# Reading a binder against acyl-CoA-binding protein, one replacement at a time

Our target is the acyl-CoA-binding protein from Neisseriales.

Target sequence: MSELEQQFIEMVEAVKNATINFQPNNIEKLKLYAFYKQATIGDIQGECPSVMNMVERAKWNAWNAIKGWSKEKAMQAYIDILKDK

Starting binder: SEEEESEEEIAKRILEEFEEAAKKLRKIVERLAKRMKSPRAGRRLMRAFKKKVEKQAKEFLEIDYDDDN

Co-folded model of the target and the binder:
Amino acid sequence: MSELEQQFIEMVEAVKNATINFQPNNIEKLKLYAFYKQATIGDIQGECPSVMNMVERAKWNAWNAIKGWSKEKAMQAYIDILKDK
Amino acid sequence: SEEEESEEEIAKRILEEFEEAAKKLRKIVERLAKRMKSPRAGRRLMRAFKKKVEKQAKEFLEIDYDDDN
Repeated sequence: MSELEQQFIEMVEAVKNATINFQPNNIEKLKLYAFYKQATIGDIQGECPSVMNMVERAKWNAWNAIKGWSKEKAMQAYIDILKDK
Repeated sequence: SEEEESEEEIAKRILEEFEEAAKKLRKIVERLAKRMKSPRAGRRLMRAFKKKVEKQAKEFLEIDYDDDN
């Protein structure tokens, strides 16, 4: 496990368990979601959700916007946004 | 560099699309509420829509990093 990957996992756990005082705005939430999905899954698969599913559509668009990013780039971006807080 | 659209700019456009979609859905629901057989039924439909939008706004506030949600 790379040092980057270990750092990413530690940050994800901190957010998940609420062990850090982190209150992202809506922009930051979309970024973190996209970075997480790109880091763990890779490029988005599937079609854009219908307009009736506004949250799912916003999440899809955020992930689709970083299609082609390496998993490492997404891990670093996830870590960086949390460190800037 | 200014040559590439930043993640922040992309997220702002996505938020704008989210807000625009909510406005379009509100118009659709308002038209349906007017077609209800009673004013009380129309008000009930609008109340249900407001609750749905509030629920989606709350889901938007949480970062999902363990499944598709």

Every structure and every outcome I describe is computed by a model, and nothing here has been tested at the bench.

## E to K at position 8, E to F at position 59

Both glutamates sit on the binder's helices. E8, on helix 1, lies loosely near the target's I27 and K31, while E59, on helix 2, rests against the target's V55. Following E to K at position 8 and E to F at position 59, this binder is predicted to bind the target less tightly. The model doesn't settle on a placement for this variant, so there are no new contacts to read. One plausible reason is charge: K8 brings a second positive group towards the target's K31. The starting sequence remains the parent sequence.

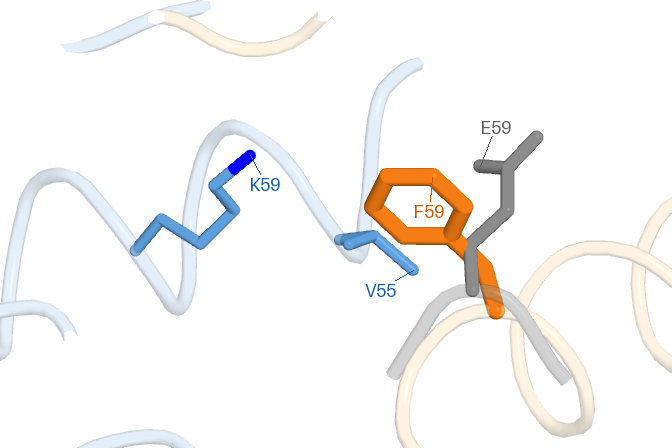
Close-up of E to F at position 59, with the old side chain in gray, the new one in orange and the target's V55 and K59 in blue. Throughout, dashed lines are the polar contacts of just the one model drawn; only those that persist from model to model count as bonds in the text.

## F to L at position 18, A to P at position 22

Now we move along helix 1. The binder's F18 lies against the target's M54 and V55, and its A22 also meets M54. With F to L at position 18 and A to P at position 22, the predicted affinity of the binder for the target rises, and by a wide margin. L18 and P22 keep the same neighbors, so their own contacts don't explain the size of the gain. Elsewhere, the binder's E8 now forms a salt bridge with the target's K31, and that pairing of opposite charges may help. We can't divide the credit between the two replacements, and both go into the new parent sequence.

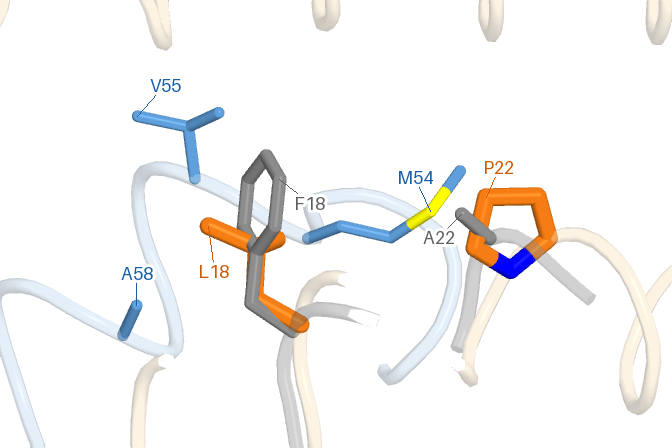
Close-up of F to L at position 18 and A to P at position 22, with the target's M54, V55 and A58.

## E to S at position 7

Near the start of helix 1, the binder's E7 touches two aromatic residues of the target, F35 and W69. Computed binding affinity following E to S at position 7 turns out higher, a plain gain. S7 keeps F35 but gives up W69, and the binder's Y65 also lets go of the target's Y33. So the gain comes with fewer contacts, not more. Perhaps a charged carboxylate is a poor partner for aromatic rings, and a small neutral serine costs less there. S7 joins the parent sequence.

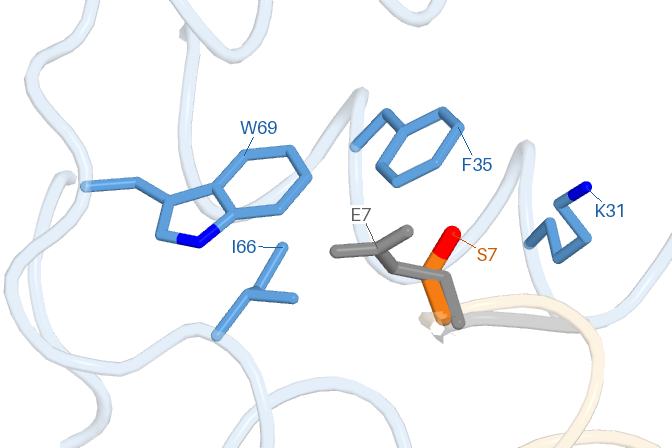
Close-up of E to S at position 7, with the target's K31, F35, I66 and W69.

## E to H at position 3, I to W at position 14, A to F at position 21

E3, in the loop before helix 1, has no steady partner. I14, on helix 1, nestles among the target's L30, A58, N61 and A62, and A21, further along, meets M54. In comparison to the parent sequence, the binder carrying E to H at position 3, I to W at position 14 and A to F at position 21 shows a large predicted loss of affinity for the target. Again the model finds no placement it trusts. Tryptophan is much bulkier than isoleucine, so it may not fit where I14 did, but three replacements arrive together and none can be blamed alone. The parent sequence is unchanged.

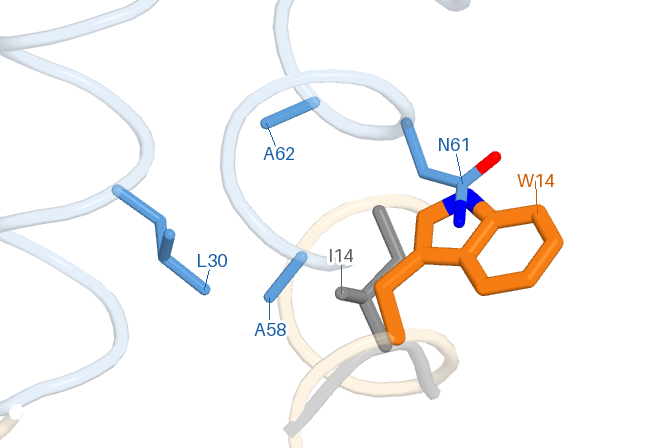
Close-up of I to W at position 14, with the target's L30, A58, N61 and A62.

## L to F at position 18, L to G at position 25, V to A at position 53

In the parent sequence, the binder's L18 covers the target's M54, V55 and A58. L25, also on helix 1, covers V51, M52 and M54, and V53, on helix 2, only grazes M54. Change: L to F at position 18, L to G at position 25 and V to A at position 53. Effect on the binder's modelled hold on the target: looser. F18 still reaches M54 and V55, and A53 grazes M54 as valine did, but G25 has no steady contact at all. Binder residues F49 and K52 also lose M52. Losing leucine's nonpolar side chain at position 25 is a likely contributor, though not an isolated one. We keep the parent sequence.

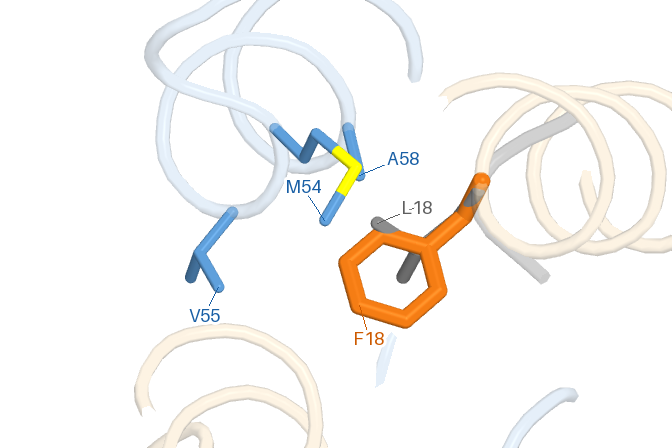
Close-up of L to F at position 18, with the target's M54, V55 and A58.

## K to H at position 52, E to L at position 59, D to P at position 68

K52, on helix 2, touches the target's M52 and N53 and hydrogen-bonds to N53. E59, on the same helix, and D68, in the tail, have no steady partners. Here's the takeaway for K to H at position 52, E to L at position 59 and D to P at position 68: predicted binding improves. The side chain of H52 now hydrogen-bonds to the backbone of the target's M52, L59 rests on V55, and P68 meets Y36 while its backbone bonds to K37. L59 on V55 is a sensible match of nonpolar with nonpolar, but the gain belongs to the trio. All three enter the parent sequence.

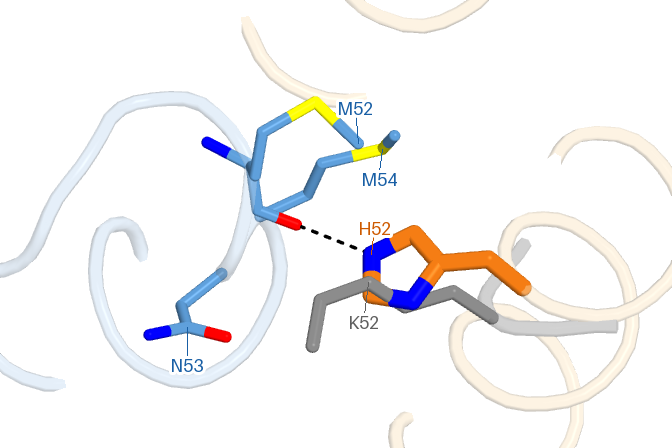
Close-up of K to H at position 52, with the target's M52, N53 and M54.

## P to L at position 22, L to N at position 25, Q to L at position 56

The binder's P22 sits on M54, and L25 covers V51, M52 and M54. Q56, on helix 2, touches N53, M54 and V55, and its side chain hydrogen-bonds to the backbone of M54 and V55. Following P to L at position 22, L to N at position 25 and Q to L at position 56, this binder is predicted to bind the target far less tightly. L22 keeps M54, N25 keeps only M54, and L56 keeps only V55. Leucine's side chain can't form hydrogen bonds, so those made by Q56 are gone, which probably hurts. The parent sequence stands.

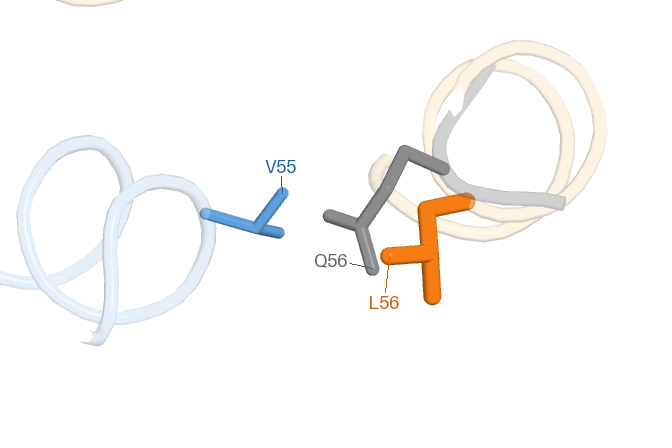
Close-up of Q to L at position 56, with the old binder laid onto the new pose and the target's V55.

## A to K at position 11, D to T at position 66

On helix 1, the binder's A11 lies against the target's K31. In the loop after helix 2, D66 lies against V15 and K16. With A to K at position 11 and D to T at position 66, the predicted affinity of the binder for the target falls sharply. K11 makes only faint contact with I27 and K31, T66 keeps both of its neighbors, and E8 loses its salt bridge with K31. Both replacements make the binder more positive beside target lysines, which is a reasonable suspect. Neither is carried forward.

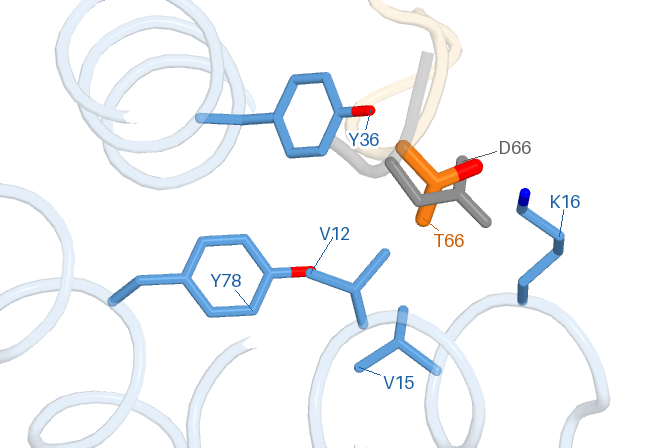
Close-up of D to T at position 66, with the target's V12, V15, K16, Y36 and Y78.

## D to N at position 64

The binder's D64, in the loop after helix 2, comes only lightly near the target's Y33. Computed binding affinity following D to N at position 64 turns out higher, again a plain gain. N64 has the same light contact. The one new feature is nearby, where the backbone of the binder's L61 hydrogen-bonds to the target's K29. The replacement removes a negative charge, but the contacts don't show why that should help. N64 joins the parent sequence.

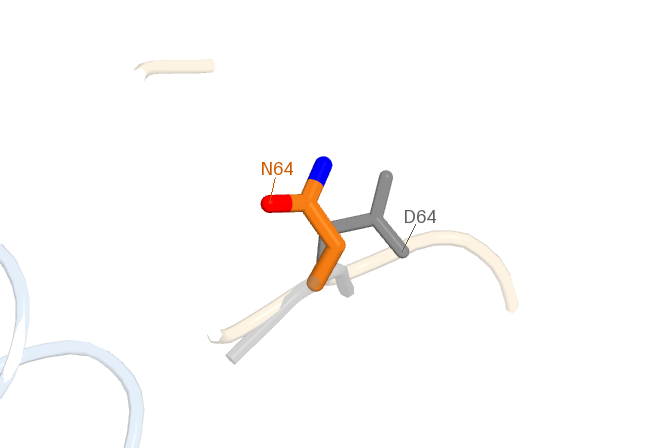
Close-up of D to N at position 64, where no target residue is close enough to be drawn.

## N to D at position 64, D to L at position 66

This variant restores the aspartate at position 64, near Y33, and also replaces D66, which lies against the target's V15 and K16. In comparison to the parent sequence, the binder carrying N to D at position 64 and D to L at position 66 shows a predicted loss of affinity for the target. D64 and L66 touch what their predecessors touched, but the L61 backbone bond to K29 disappears, along with F60's contact with L30 and I63's with Y33. Leucine also can't offer K16 an opposite charge, which may matter. The parent sequence keeps N64 and D66.

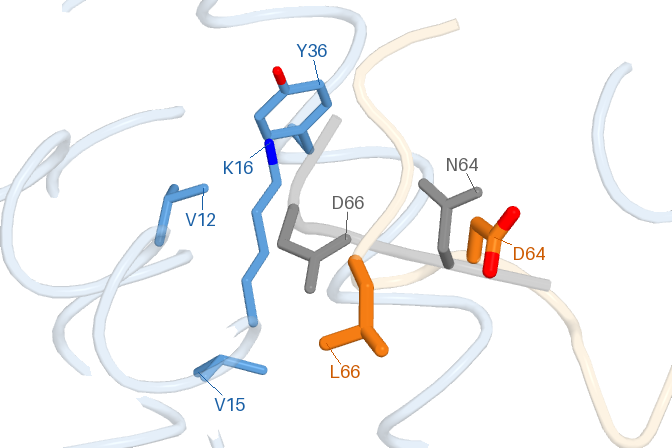
Close-up of D to L at position 66 and N to D at position 64, with the target's V12, V15, K16 and Y36.

## D to W at position 67

Next door in the same loop, the binder's D67 just reaches the target's Y36. Change: D to W at position 67. Effect on the binder's modelled hold on the target: looser. W67 brushes Y33, Y36 and K37 without settling on any of them. Meanwhile F60 loses L30, I63 loses Y33, and the backbone of Y65 loses its hydrogen bond to Y78. The large side chain may be disturbing its neighbors while earning little itself. We leave D67 in place.

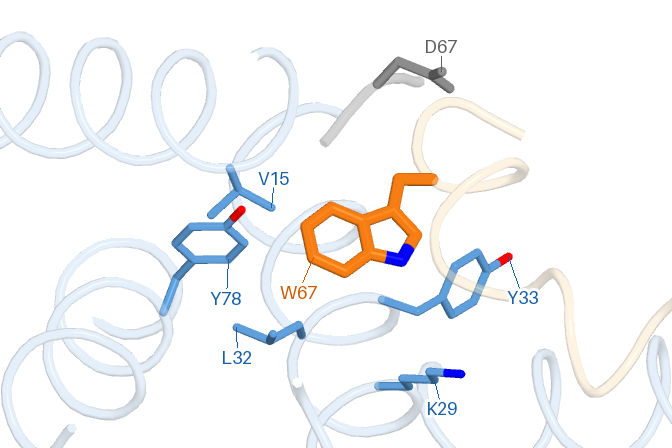
Close-up of D to W at position 67, with the old binder laid onto the new pose and the target's V15, K29, L32, Y33 and Y78.

## A to L at position 21, Y to F at position 65

A21, on helix 1, meets the target's M54. Y65, in the loop after helix 2, touches V15, F22, P24, K29 and L32, and its backbone hydrogen-bonds to Y78. Here's the takeaway for A to L at position 21 and Y to F at position 65: predicted binding deteriorates. L21 trades M54 for V51, and F65 keeps only P24, K29 and L32. The backbone bond to Y78 is lost too. Phenylalanine lacks tyrosine's polar hydroxyl, which may weaken its fit here, but the pair can't be separated. The parent sequence is unchanged.

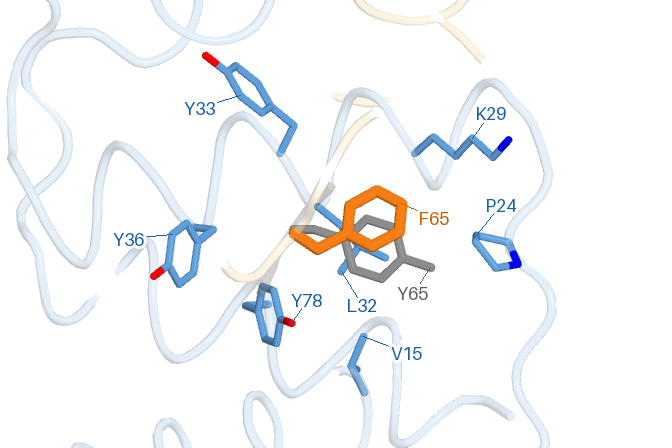
Close-up of Y to F at position 65, with the target's V15, P24, K29, L32, Y33, Y36 and Y78.

## V to F at position 53

The binder's V53, on helix 2, has only a glancing contact with the target's M54. Following V to F at position 53, this binder is predicted to bind the target far less tightly. Curiously, F53 makes a fuller contact with M54. But L18 loses V55, F60 loses L30, and the L61 backbone bond to K29 goes. The bigger ring probably pushes its surroundings out of register, so one better contact costs several others. V53 stays.

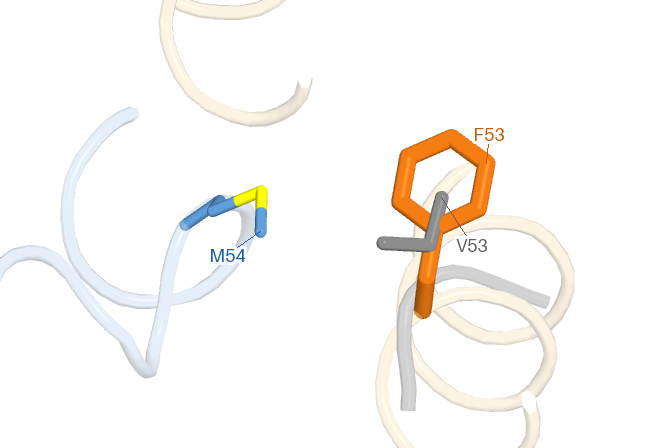
Close-up of V to F at position 53, with the target's M54.

## E to D at position 4, Q to M at position 56, N to Q at position 69

E4, in the opening loop, has no steady partner, and N69, at the far end, only skims the target's K37. Q56 is the busy one: its side chain hydrogen-bonds to the backbone of M54 and V55 and touches both residues. With E to D at position 4, Q to M at position 56 and N to Q at position 69, the predicted affinity of the binder for the target falls a long way. M56 still touches M54 and V55 but makes no hydrogen bonds, D4 sits near the like-charged D80, and Q69 touches nothing steadily. Even a new salt bridge from the binder's E3 to K73 doesn't rescue it. The missing hydrogen bonds are the likeliest cause, though not a proven one. None of the three is kept.

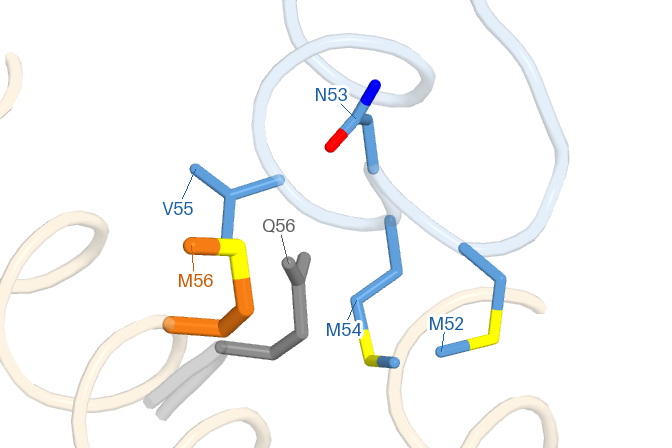
Close-up of Q to M at position 56, with the target's M52, N53, M54 and V55.

## E to R at position 8

The binder's E8, on helix 1, touches the target's K31 and forms a salt bridge with it. Computed binding affinity following E to R at position 8 turns out much lower. R8 has no steady contact. S7 does gain a hydrogen bond to K31, but it loses F35, while I10 loses A65 and A11 loses K31. Arginine and lysine are both positive, so repulsion probably replaces attraction. E8 stays.

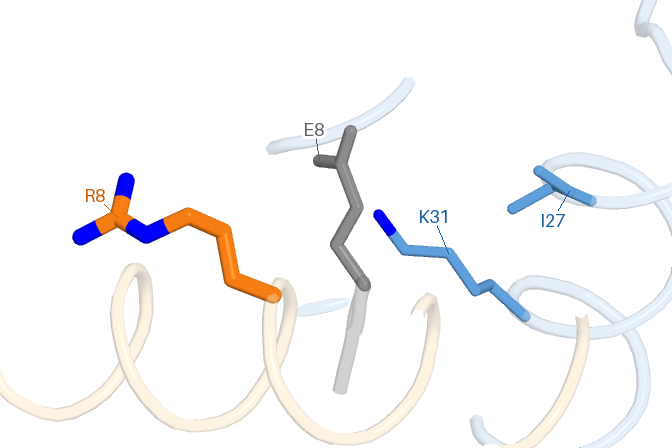
Close-up of E to R at position 8, with the target's I27 and K31.

## L to R at position 18

Back to the middle of helix 1, where the binder's L18 lies on the target's M54 and V55. In comparison to the parent sequence, the binder carrying L to R at position 18 shows a large predicted loss of affinity for the target. The model offers no dependable placement, so we can't see where R18 goes. A likely reason is that a charged side chain is a poor match for this nonpolar patch. L18 stays.

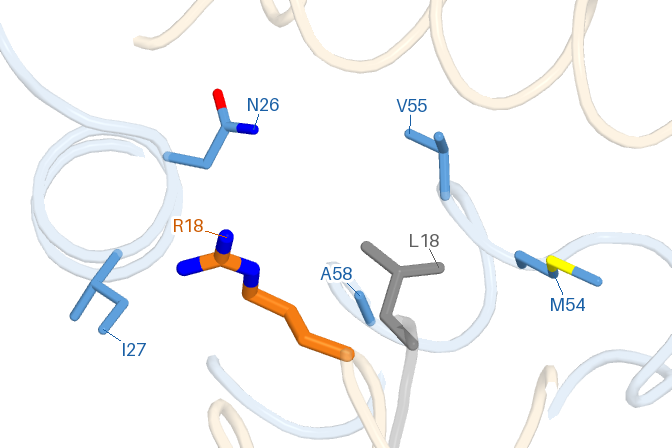
Close-up of L to R at position 18, with the target's N26, I27, M54, V55 and A58.

## L to F at position 18, Q to N at position 56

Here the binder's L18, on M54 and V55, changes together with Q56, whose side chain hydrogen-bonds to the backbone of those same two target residues. Change: L to F at position 18 and Q to N at position 56. Effect on the binder's modelled hold on the target: neither tighter nor looser, or very nearly so. F18 touches M54, V55 and A58, and N56 keeps both hydrogen bonds while touching only M54. The chemistry is conserved, nonpolar at 18 and an amide at 56, which fits the small effect. With no clear gain, the parent sequence is retained.

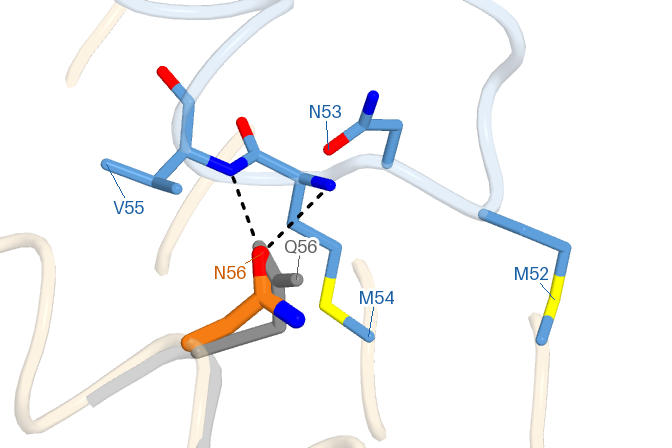
Close-up of Q to N at position 56, with the target's M52, N53, M54 and V55.

## L to K at position 18

The same L18, on M54 and V55, is replaced once more. Here's the takeaway for L to K at position 18: predicted binding deteriorates badly. K18 has no steady contact with the target. S7 loses F35, I10 swaps A65 for I66, and the salt bridge between E8 and K31 breaks. As with arginine, a positive charge seems ill suited to this nonpolar surface. L18 remains.

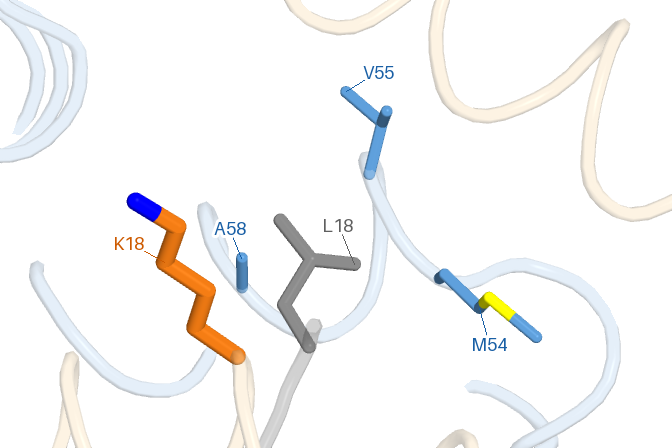
Close-up of L to K at position 18, with the target's M54, V55 and A58.

## The best design, and what this target wants

The best design carries S7, L18, P22, H52, L59, N64 and P68, and it is predicted to bind far better than the starting binder.

Final binder: SEEEESSEEIAKRILEELEEAPKKLRKIVERLAKRMKSPRAGRRLMRAFKKHVEKQAKLFLEINYDDPN

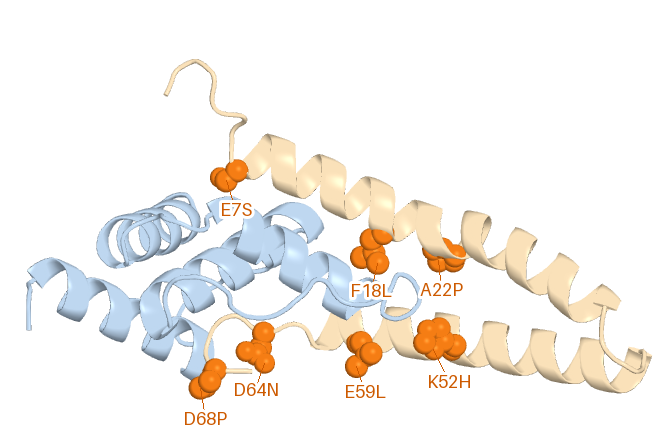
The whole final complex, with the target in pale blue, the binder in pale orange and the side chains that differ from the start as orange spheres.

The predictions favor a nonpolar side chain at position 18, against the target's M54 and V55. Arginine and lysine each fail there alone, while phenylalanine appears in a variant that holds level. Leucine at position 25 serves the same patch, and both variants that replace it lose, though always in company.

Position 56 favors an amide that can hydrogen-bond to the target's backbone at M54 and V55. Glutamine does this, and asparagine appears able to. Leucine and methionine touch the patch without those bonds, and both sit in variants that lose heavily.

Position 8 favors a negative charge facing K31. Arginine there is clearly unfavorable, and added lysines at 8 or 11 appear only in losing variants. Aspartate at 66, beside K16, looks worth keeping, with less certainty.

Size matters too. Phenylalanine at 53 and tryptophan at 67 each cost affinity alone, and tryptophan at 14 is suspect. Small, neutral residues do well at 7 and 64, where serine and asparagine each beat an acid. Histidine at 52, leucine at 59 and proline at 68 are favored as a set, as are leucine at 18 and proline at 22, so their separate worth remains open.